# Mutating a minibinder against a bacterial acetyltransferase

The acetyltransferase target: HARARGLEHRVLELNAADRHNFDIAPLLERYPAAESEVFVALDERAVNYARHKLIADIRLAGYRLFDIVSPQAIVGEGVRLLGNVFVGAGCVLAGPARIGTGSWLELQVLVEEDCRVGTCSTLLAGVQLGRRVEIGQGSTLGAGSVALADTRVGRH

The 67-residue starting binder: DELEEAAFRLVPRILRALLGEDDRSFRREDLREIRREPGVIEYEFSFGDESFVIIYIGDVFIFVRLR

The binder's fourth strand paired with the target's backbone between Glu35 and Ala41. On one side of this seam, the binder's helix covered a largely nonpolar target patch that included Ile68, Phe86 and Trp104, bordered by the acidic Glu44 and Glu106. On the other, its sheet met target Pro26, Leu27, Arg30 and Tyr31.

All structures and binding effects here were computed predictions, and experiments might show otherwise. Each mutant was made from the best design so far, initially the starting binder.

## 1. Arg13→His and Val64→His

Arg13, on the binder's helix, formed salt bridges with target Glu44 and Glu106, while Val64, on its fourth strand, lay against target Tyr31. The two histidines sent predicted binding far below that of the starting design. His64 gained a hydrogen bond to target Ser36, but His13 merely grazed target Phe86. Short and mostly neutral, histidine probably served the acidic border poorly, although either mutation could have been responsible.

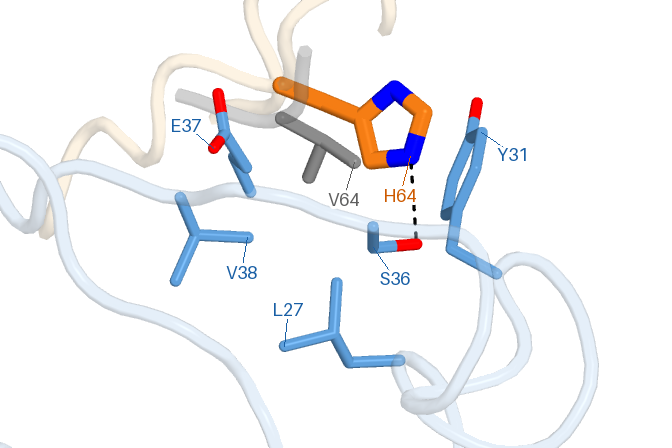
Val64→His, with the old side chain in gray, the new one in orange, and target residues including Tyr31 and Ser36 in blue. Each close-up shows one of several predicted models, with close polar atoms joined by dashes; only those that persist from model to model count as bonds in the text.

## 2. Leu3→Met and Phe61→Lys

The binder's helical Leu3 had no lasting target contact, and its fourth-strand Phe61 made a backbone hydrogen bond with target Ala41. After both mutations, the modelled complex stayed about as stable, and neither was kept. Met3 reached target Arg45, and Lys61 preserved the hydrogen bond. Position 61 probably tolerated such different chemistry because it bound through its main chain.

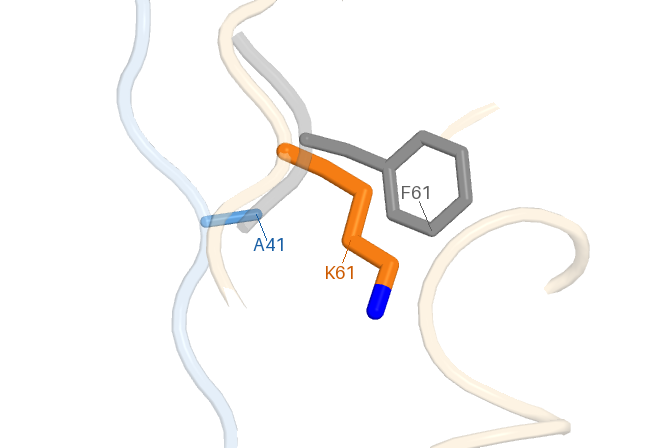
Phe61→Lys beside target Ala41.

## 3. Arg65→Lys

Arg65, on the binder's fourth strand, rested against target Glu37 and Phe66, holding Glu37 by both a salt bridge and a backbone hydrogen bond. With lysine, the binder was predicted to rank alongside the starting design, so arginine stayed. Lys65 reproduced all these contacts, suggesting that another long, positive side chain could do the same job.

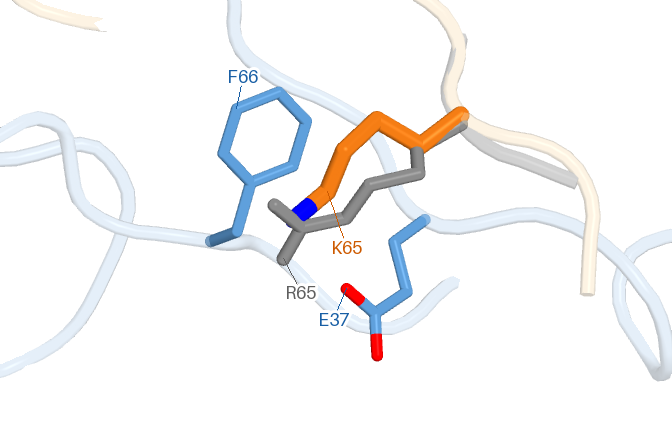
Arg65→Lys with target Glu37 and Phe66.

## 4. Gly20→Trp and Glu21→Leu

In the loop after the binder's helix, Gly20 brushed target Pro71, and Glu21 had no regular partner. These mutations left predicted binding level with the best design so far and were dropped. Trp20 settled against Pro71, while Leu21 remained unengaged. Binder Leu10 and Ile14 each lost some contact, which may have offset any benefit from the new ring.

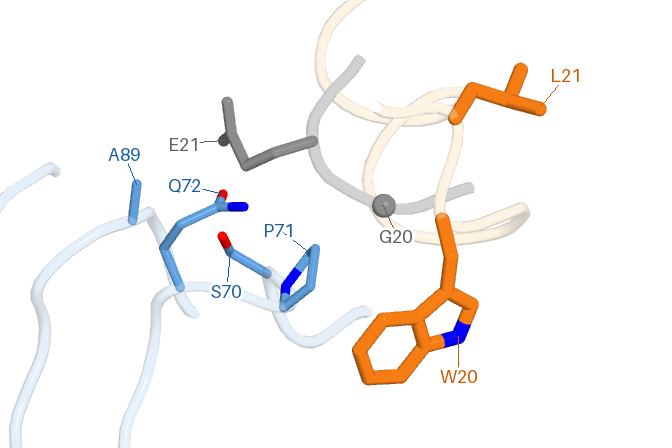
Gly20→Trp and Glu21→Leu near target Ser70, Pro71, Gln72 and Ala89.

## 5. Glu21→Gly

The binder's unengaged loop residue Glu21 was next mutated alone. The predicted complex held about as well as before, and glycine was not adopted. Gly21 only skimmed target Pro71 and Gln72. Together with the leucine mutant, this suggested that the side chain here mattered little.

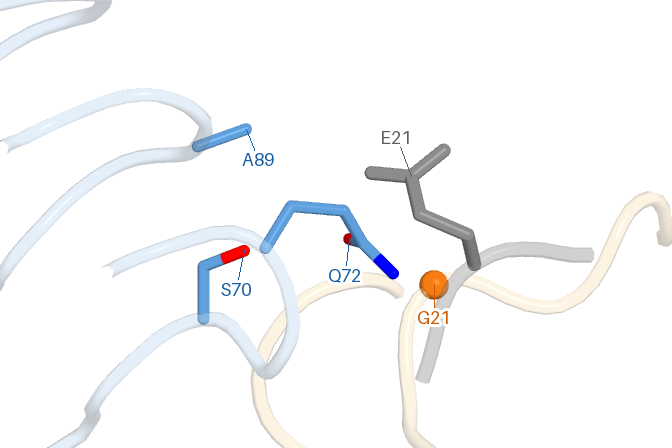
Glu21→Gly near target Ser70, Gln72 and Ala89.

## 6. Ile14→Asp and Ala17→Asn

On the binder's helix, Ile14 touched target Ala41 and Trp104, and Ala17 touched target Ser70 and Phe86. With both mutations, the binder was expected to rank about even with the starting design, which was retained. Asp14 lay against Phe86 and Trp104, while Asn17 hydrogen-bonded to the backbone of target Val69. A charge against nonpolar rings is usually costly, so the new bond may have compensated.

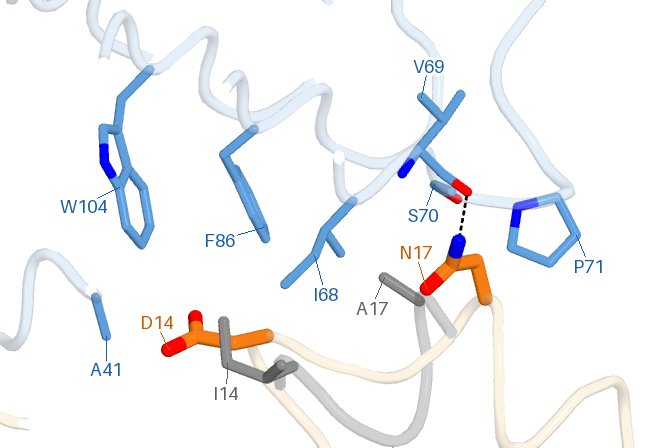
Ile14→Asp and Ala17→Asn with target residues including Val69, Phe86 and Trp104.

## 7. Leu3→Ile and Ile14→Val

Both mutations fell on the binder's helix, where Leu3 had no steady partner and Ile14 met target Ala41 and Trp104. Computed binding was flat against the starting design, and the pair was set aside. Ile3 found no partner either, and Val14 kept Trp104 but lost Ala41. A slightly smaller nonpolar residue appeared adequate at position 14.

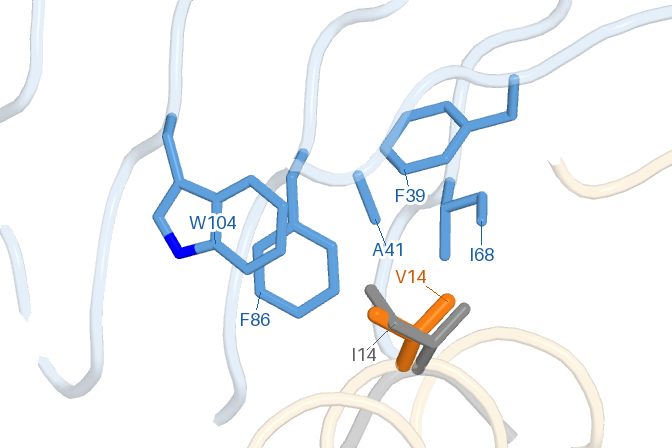
Ile14→Val among target Phe39, Ala41, Ile68, Phe86 and Trp104.

## 8. Leu10→Val

Leu10, on the binder's helix, nestled against target Ala41, Leu42, Asp43 and Trp104. Owing to this mutation, the predicted complex strengthened, and the mutant became the best design so far. Val10 kept all those neighbours except Leu42. Farther away, binder Arg35 gained a salt bridge with target Glu29 and a hydrogen bond to the backbone of target Pro26. The shorter side chain may have fitted the site more comfortably, letting the binder settle slightly differently.

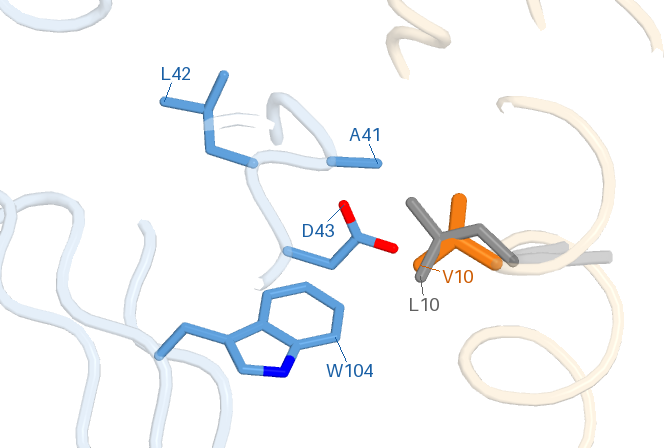
Leu10→Val with target Ala41, Leu42, Asp43 and Trp104.

## 9. Arg13→Met and Arg35→Val

Binder Arg13 bridged target Glu44 and Glu106. Arg35, on the first strand, engaged target Pro26 and Glu29 but lay near the like-charged target Arg30. With both replaced, the binder was predicted to rank below the best design so far. Met13 lay against target Phe86, Trp104 and Glu106, while Val35 scarcely reached Arg30. Extra packing and relief from repulsion apparently did not repay the lost salt bridges.

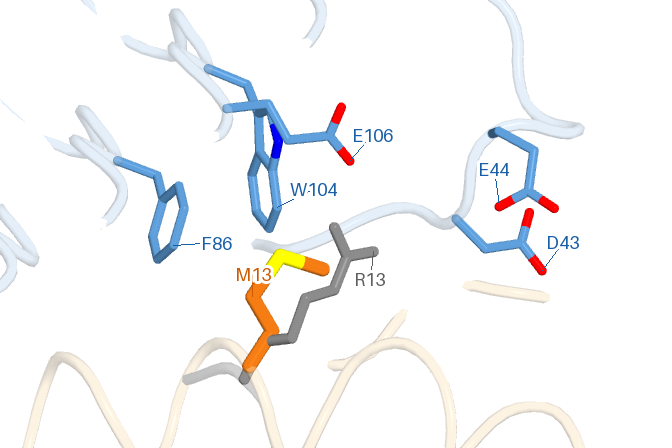
Arg13→Met with target Asp43, Glu44, Phe86, Trp104 and Glu106.

## 10. Arg13→Asp and Val64→Trp

This mutant reversed the charge of binder Arg13, partner of target Glu44 and Glu106, and enlarged binder Val64 beside target Tyr31. Predicted binding fell steeply from the best design so far. Asp13 lost both salt bridges, Trp64 reached additionally to target Leu28, Val38 and Tyr63, and the binder shifted on the target. Repulsion between acids, crowding by tryptophan, or both could have explained the fall.

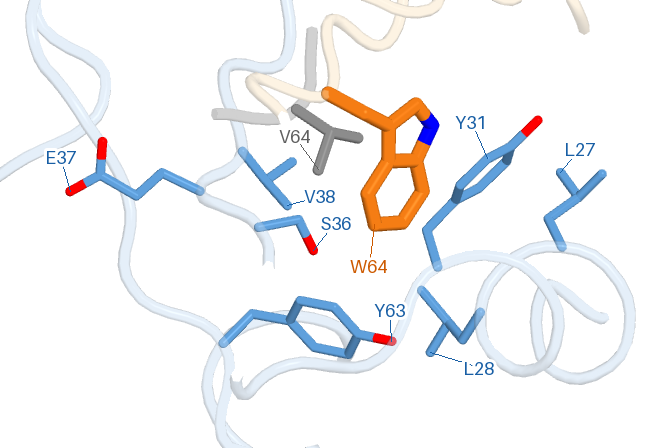
Val64→Trp among target residues including Leu28, Tyr31, Val38 and Tyr63.

## 11. Val60→Met

Val60, on the binder's fourth strand, leaned on target Phe22. Owing to the methionine, the modelled complex weakened, so valine stayed. Met60 kept Phe22 and added target Leu42, Ala50, Arg51 and Leu54, but binder Val10 lost target Ala41 and Trp104. The longer side chain may have gained its neighbours at the expense of the helix's fit.

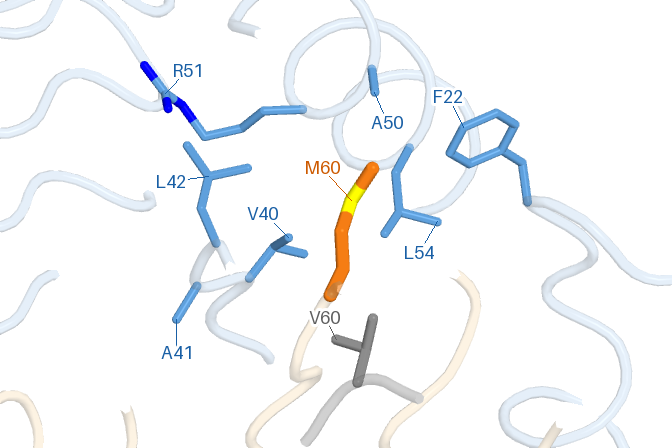
Val60→Met with target residues including Phe22, Leu42 and Leu54.

## 12. Arg16→Ile

Arg16, on the binder's helix, made only glancing contact with target Pro71. With isoleucine, the binder was expected to rank far below the best design so far. Ile16 had no lasting target contact, and binder Val10 and Ile14 lost some packing. The mutated residue's own contacts did not explain so large a drop, although isoleucine's lower helix propensity may have contributed.

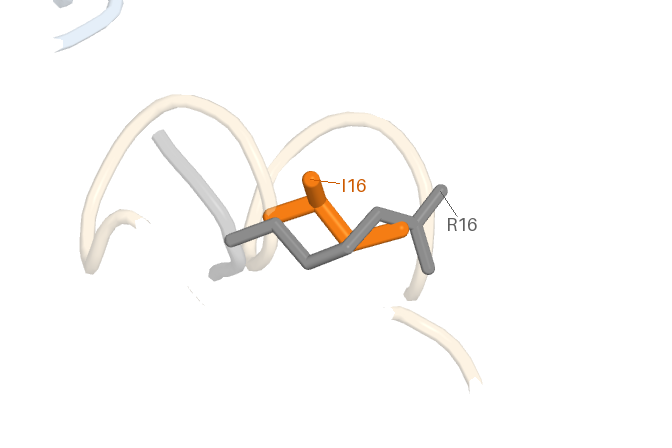
Arg16→Ile, with no target residue close enough to be drawn.

## 13. Ala17→Ile and Phe63→Val

Binder Ala17 now lightly touched target Phe86 and the stretch from Ile68 to Pro71, while fourth-strand Phe63 paired with the backbone of target Phe39. The two mutations lowered predicted binding and were discarded. Ile17 pressed against target Ile68, Ser70 and Phe86, and Val63 kept the backbone bond, but binder Val10 and Ile14 both lost target Ala41. Added bulk at 17 or the missing ring at 63 may have unsettled the helix.

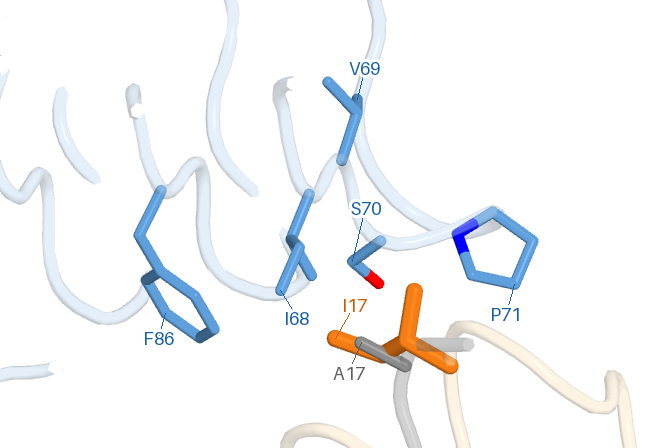
Ala17→Ile beside target Ile68, Val69, Ser70, Pro71 and Phe86.

## 14. Arg65→Tyr

Binder Arg65 still formed its salt bridge with target Glu37 and lay along target Phe66. Owing to the tyrosine, the computed complex weakened greatly, and the mutant was rejected. Tyr65 retained only the backbone hydrogen bond to Glu37. Since lysine had been tolerated, this position seemed to need a positive charge on a long, flexible side chain.

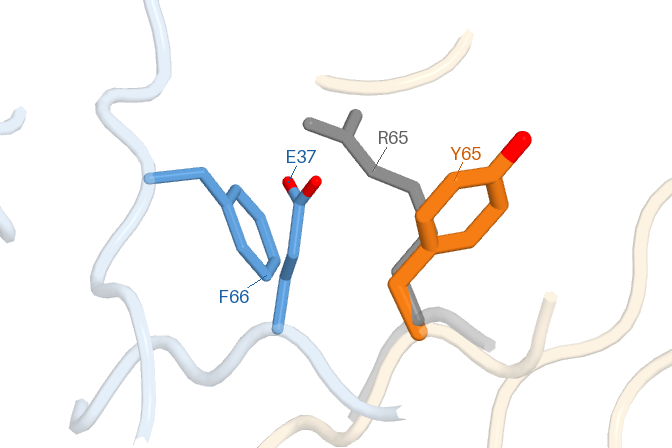
Arg65→Tyr with target Glu37 and Phe66.

## 15. Ala17→Val and Glu29→Ser

The binder's Ala17 sat loosely over target Phe86 and the loop from Ile68 to Pro71, while its own loop residue Glu29 had no steady target partner. With these mutations, the binder was predicted to rank above the best design so far, and both were carried forward with Val10. Val17 fitted against target Ile68, Val69, Ser70 and Phe86, whereas Ser29 remained unengaged. Better nonpolar packing by valine was a plausible cause, but neither mutation was tested alone.

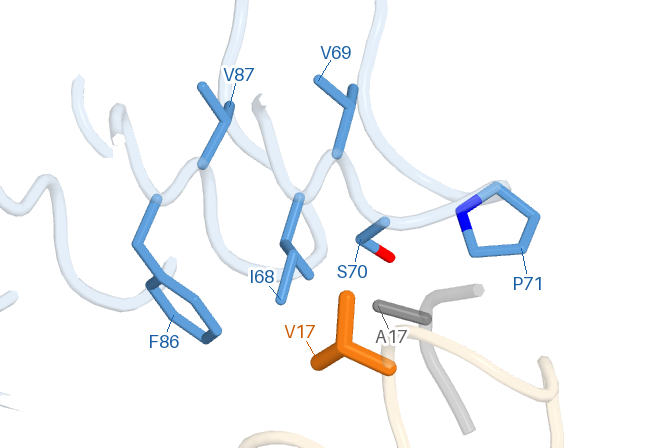
Ala17→Val with target residues including Ile68, Val69, Ser70 and Phe86.

## 16. Val10→Leu and Ile57→Leu

Binder Val10 touched target Ala41, Asp43 and Trp104, and Ile57, on the third strand, touched target Phe22. The two leucines brought predicted binding down from the new best design and were not kept. Leu10 exchanged Asp43 for target Leu42, and Leu57 exchanged Phe22 for target Pro26. This agreed with the earlier preference for valine at position 10, although Leu57 may have shared responsibility.

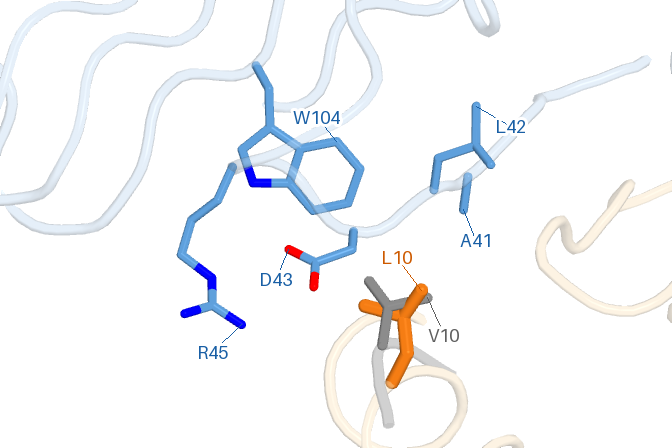
Val10→Leu among target Ala41, Leu42, Asp43, Arg45 and Trp104.

## 17. Ala6→Arg and Ile55→Leu

The backbone of Ala6, on the binder's helix, hydrogen-bonded to target Arg45, and third-strand Ile55 grazed target Leu27. Owing to this pair, the predicted complex weakened, and both were dropped. Arg6 formed a salt bridge with target Asp43, and Leu55 met target Leu27 and Tyr31. However, binder Arg13 lost a bridge it had acquired to Asp43, and Val10 lost packing. The new arginine may have competed for an acid that was already paired.

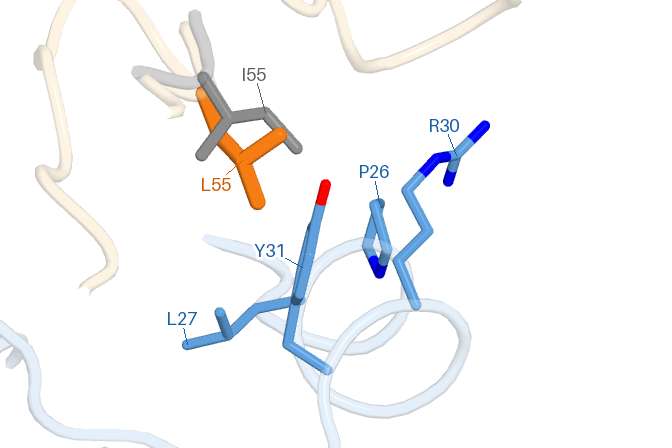
Ile55→Leu beside target Pro26, Leu27, Arg30 and Tyr31.

## 18. Asp30→Asn

Asp30 lay in a binder loop without persistent target contact. With asparagine, the binder was predicted to rank far below the best design so far. Asn30 was equally unengaged, yet binder Ala6 lost its bond to target Arg45, and Val10 lost target Ala41 and Trp104. Local contacts offered no explanation, though the aspartate may have supported the binder's own fold.

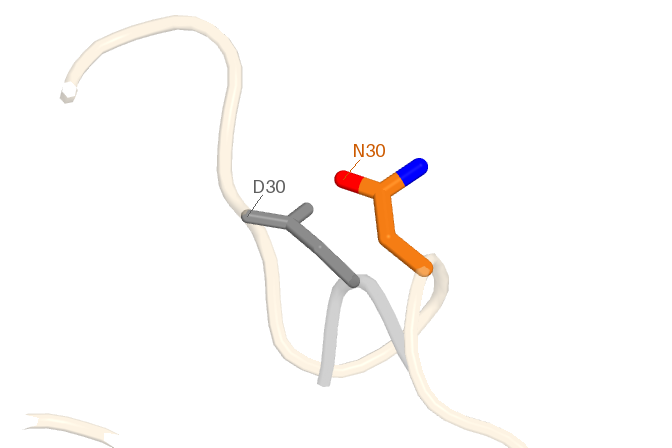
Asp30→Asn, with no target residue near enough to be shown.

## The final design

The best design overall was mutant 15: DELEEAAFRVVPRILRVLLGEDDRSFRRSDLREIRREPGVIEYEFSFGDESFVIIYIGDVFIFVRLR

It carried Leu10→Val, Ala17→Val and Glu29→Ser. Its predicted binding was far better than that of the starting design, and its interface was modelled with confidence.

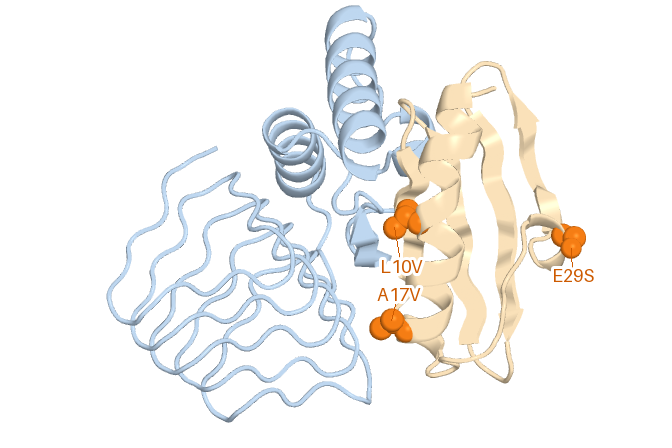
The final complex, with the target in pale blue, the binder in pale orange and the mutated side chains as orange spheres.

## What this target wanted from a binder

The predictions favored a strand paired with the target's backbone through binder positions 61, 63, 65 and 67. Position 65 also called for arginine or lysine opposite target Glu37. Nonpolar binder residues 53, 57, 60, 62 and 64 covered the surface around target Phe22, Tyr31 and Val38.

On the helix, the predictions favored valine at 10, against target Ala41 and Trp104, and probably valine at 17, against target Ile68 and Phe86. Position 14 was more tolerant. Arginine at 13 suited the acidic border of target Asp43, Glu44 and Glu106, and every mutant lacking it fared worse, though each carried a second mutation.

The predictions argued against tyrosine at binder position 65, methionine at 60 and, less certainly, rings at 64. They also warned against Arg16→Ile and Asp30→Asn, although those positions made little or no contact with the target. Added contacts alone were a poor guide, and many mutants with weaker predicted binding had lost packing between the binder's helix and the target's nonpolar patch.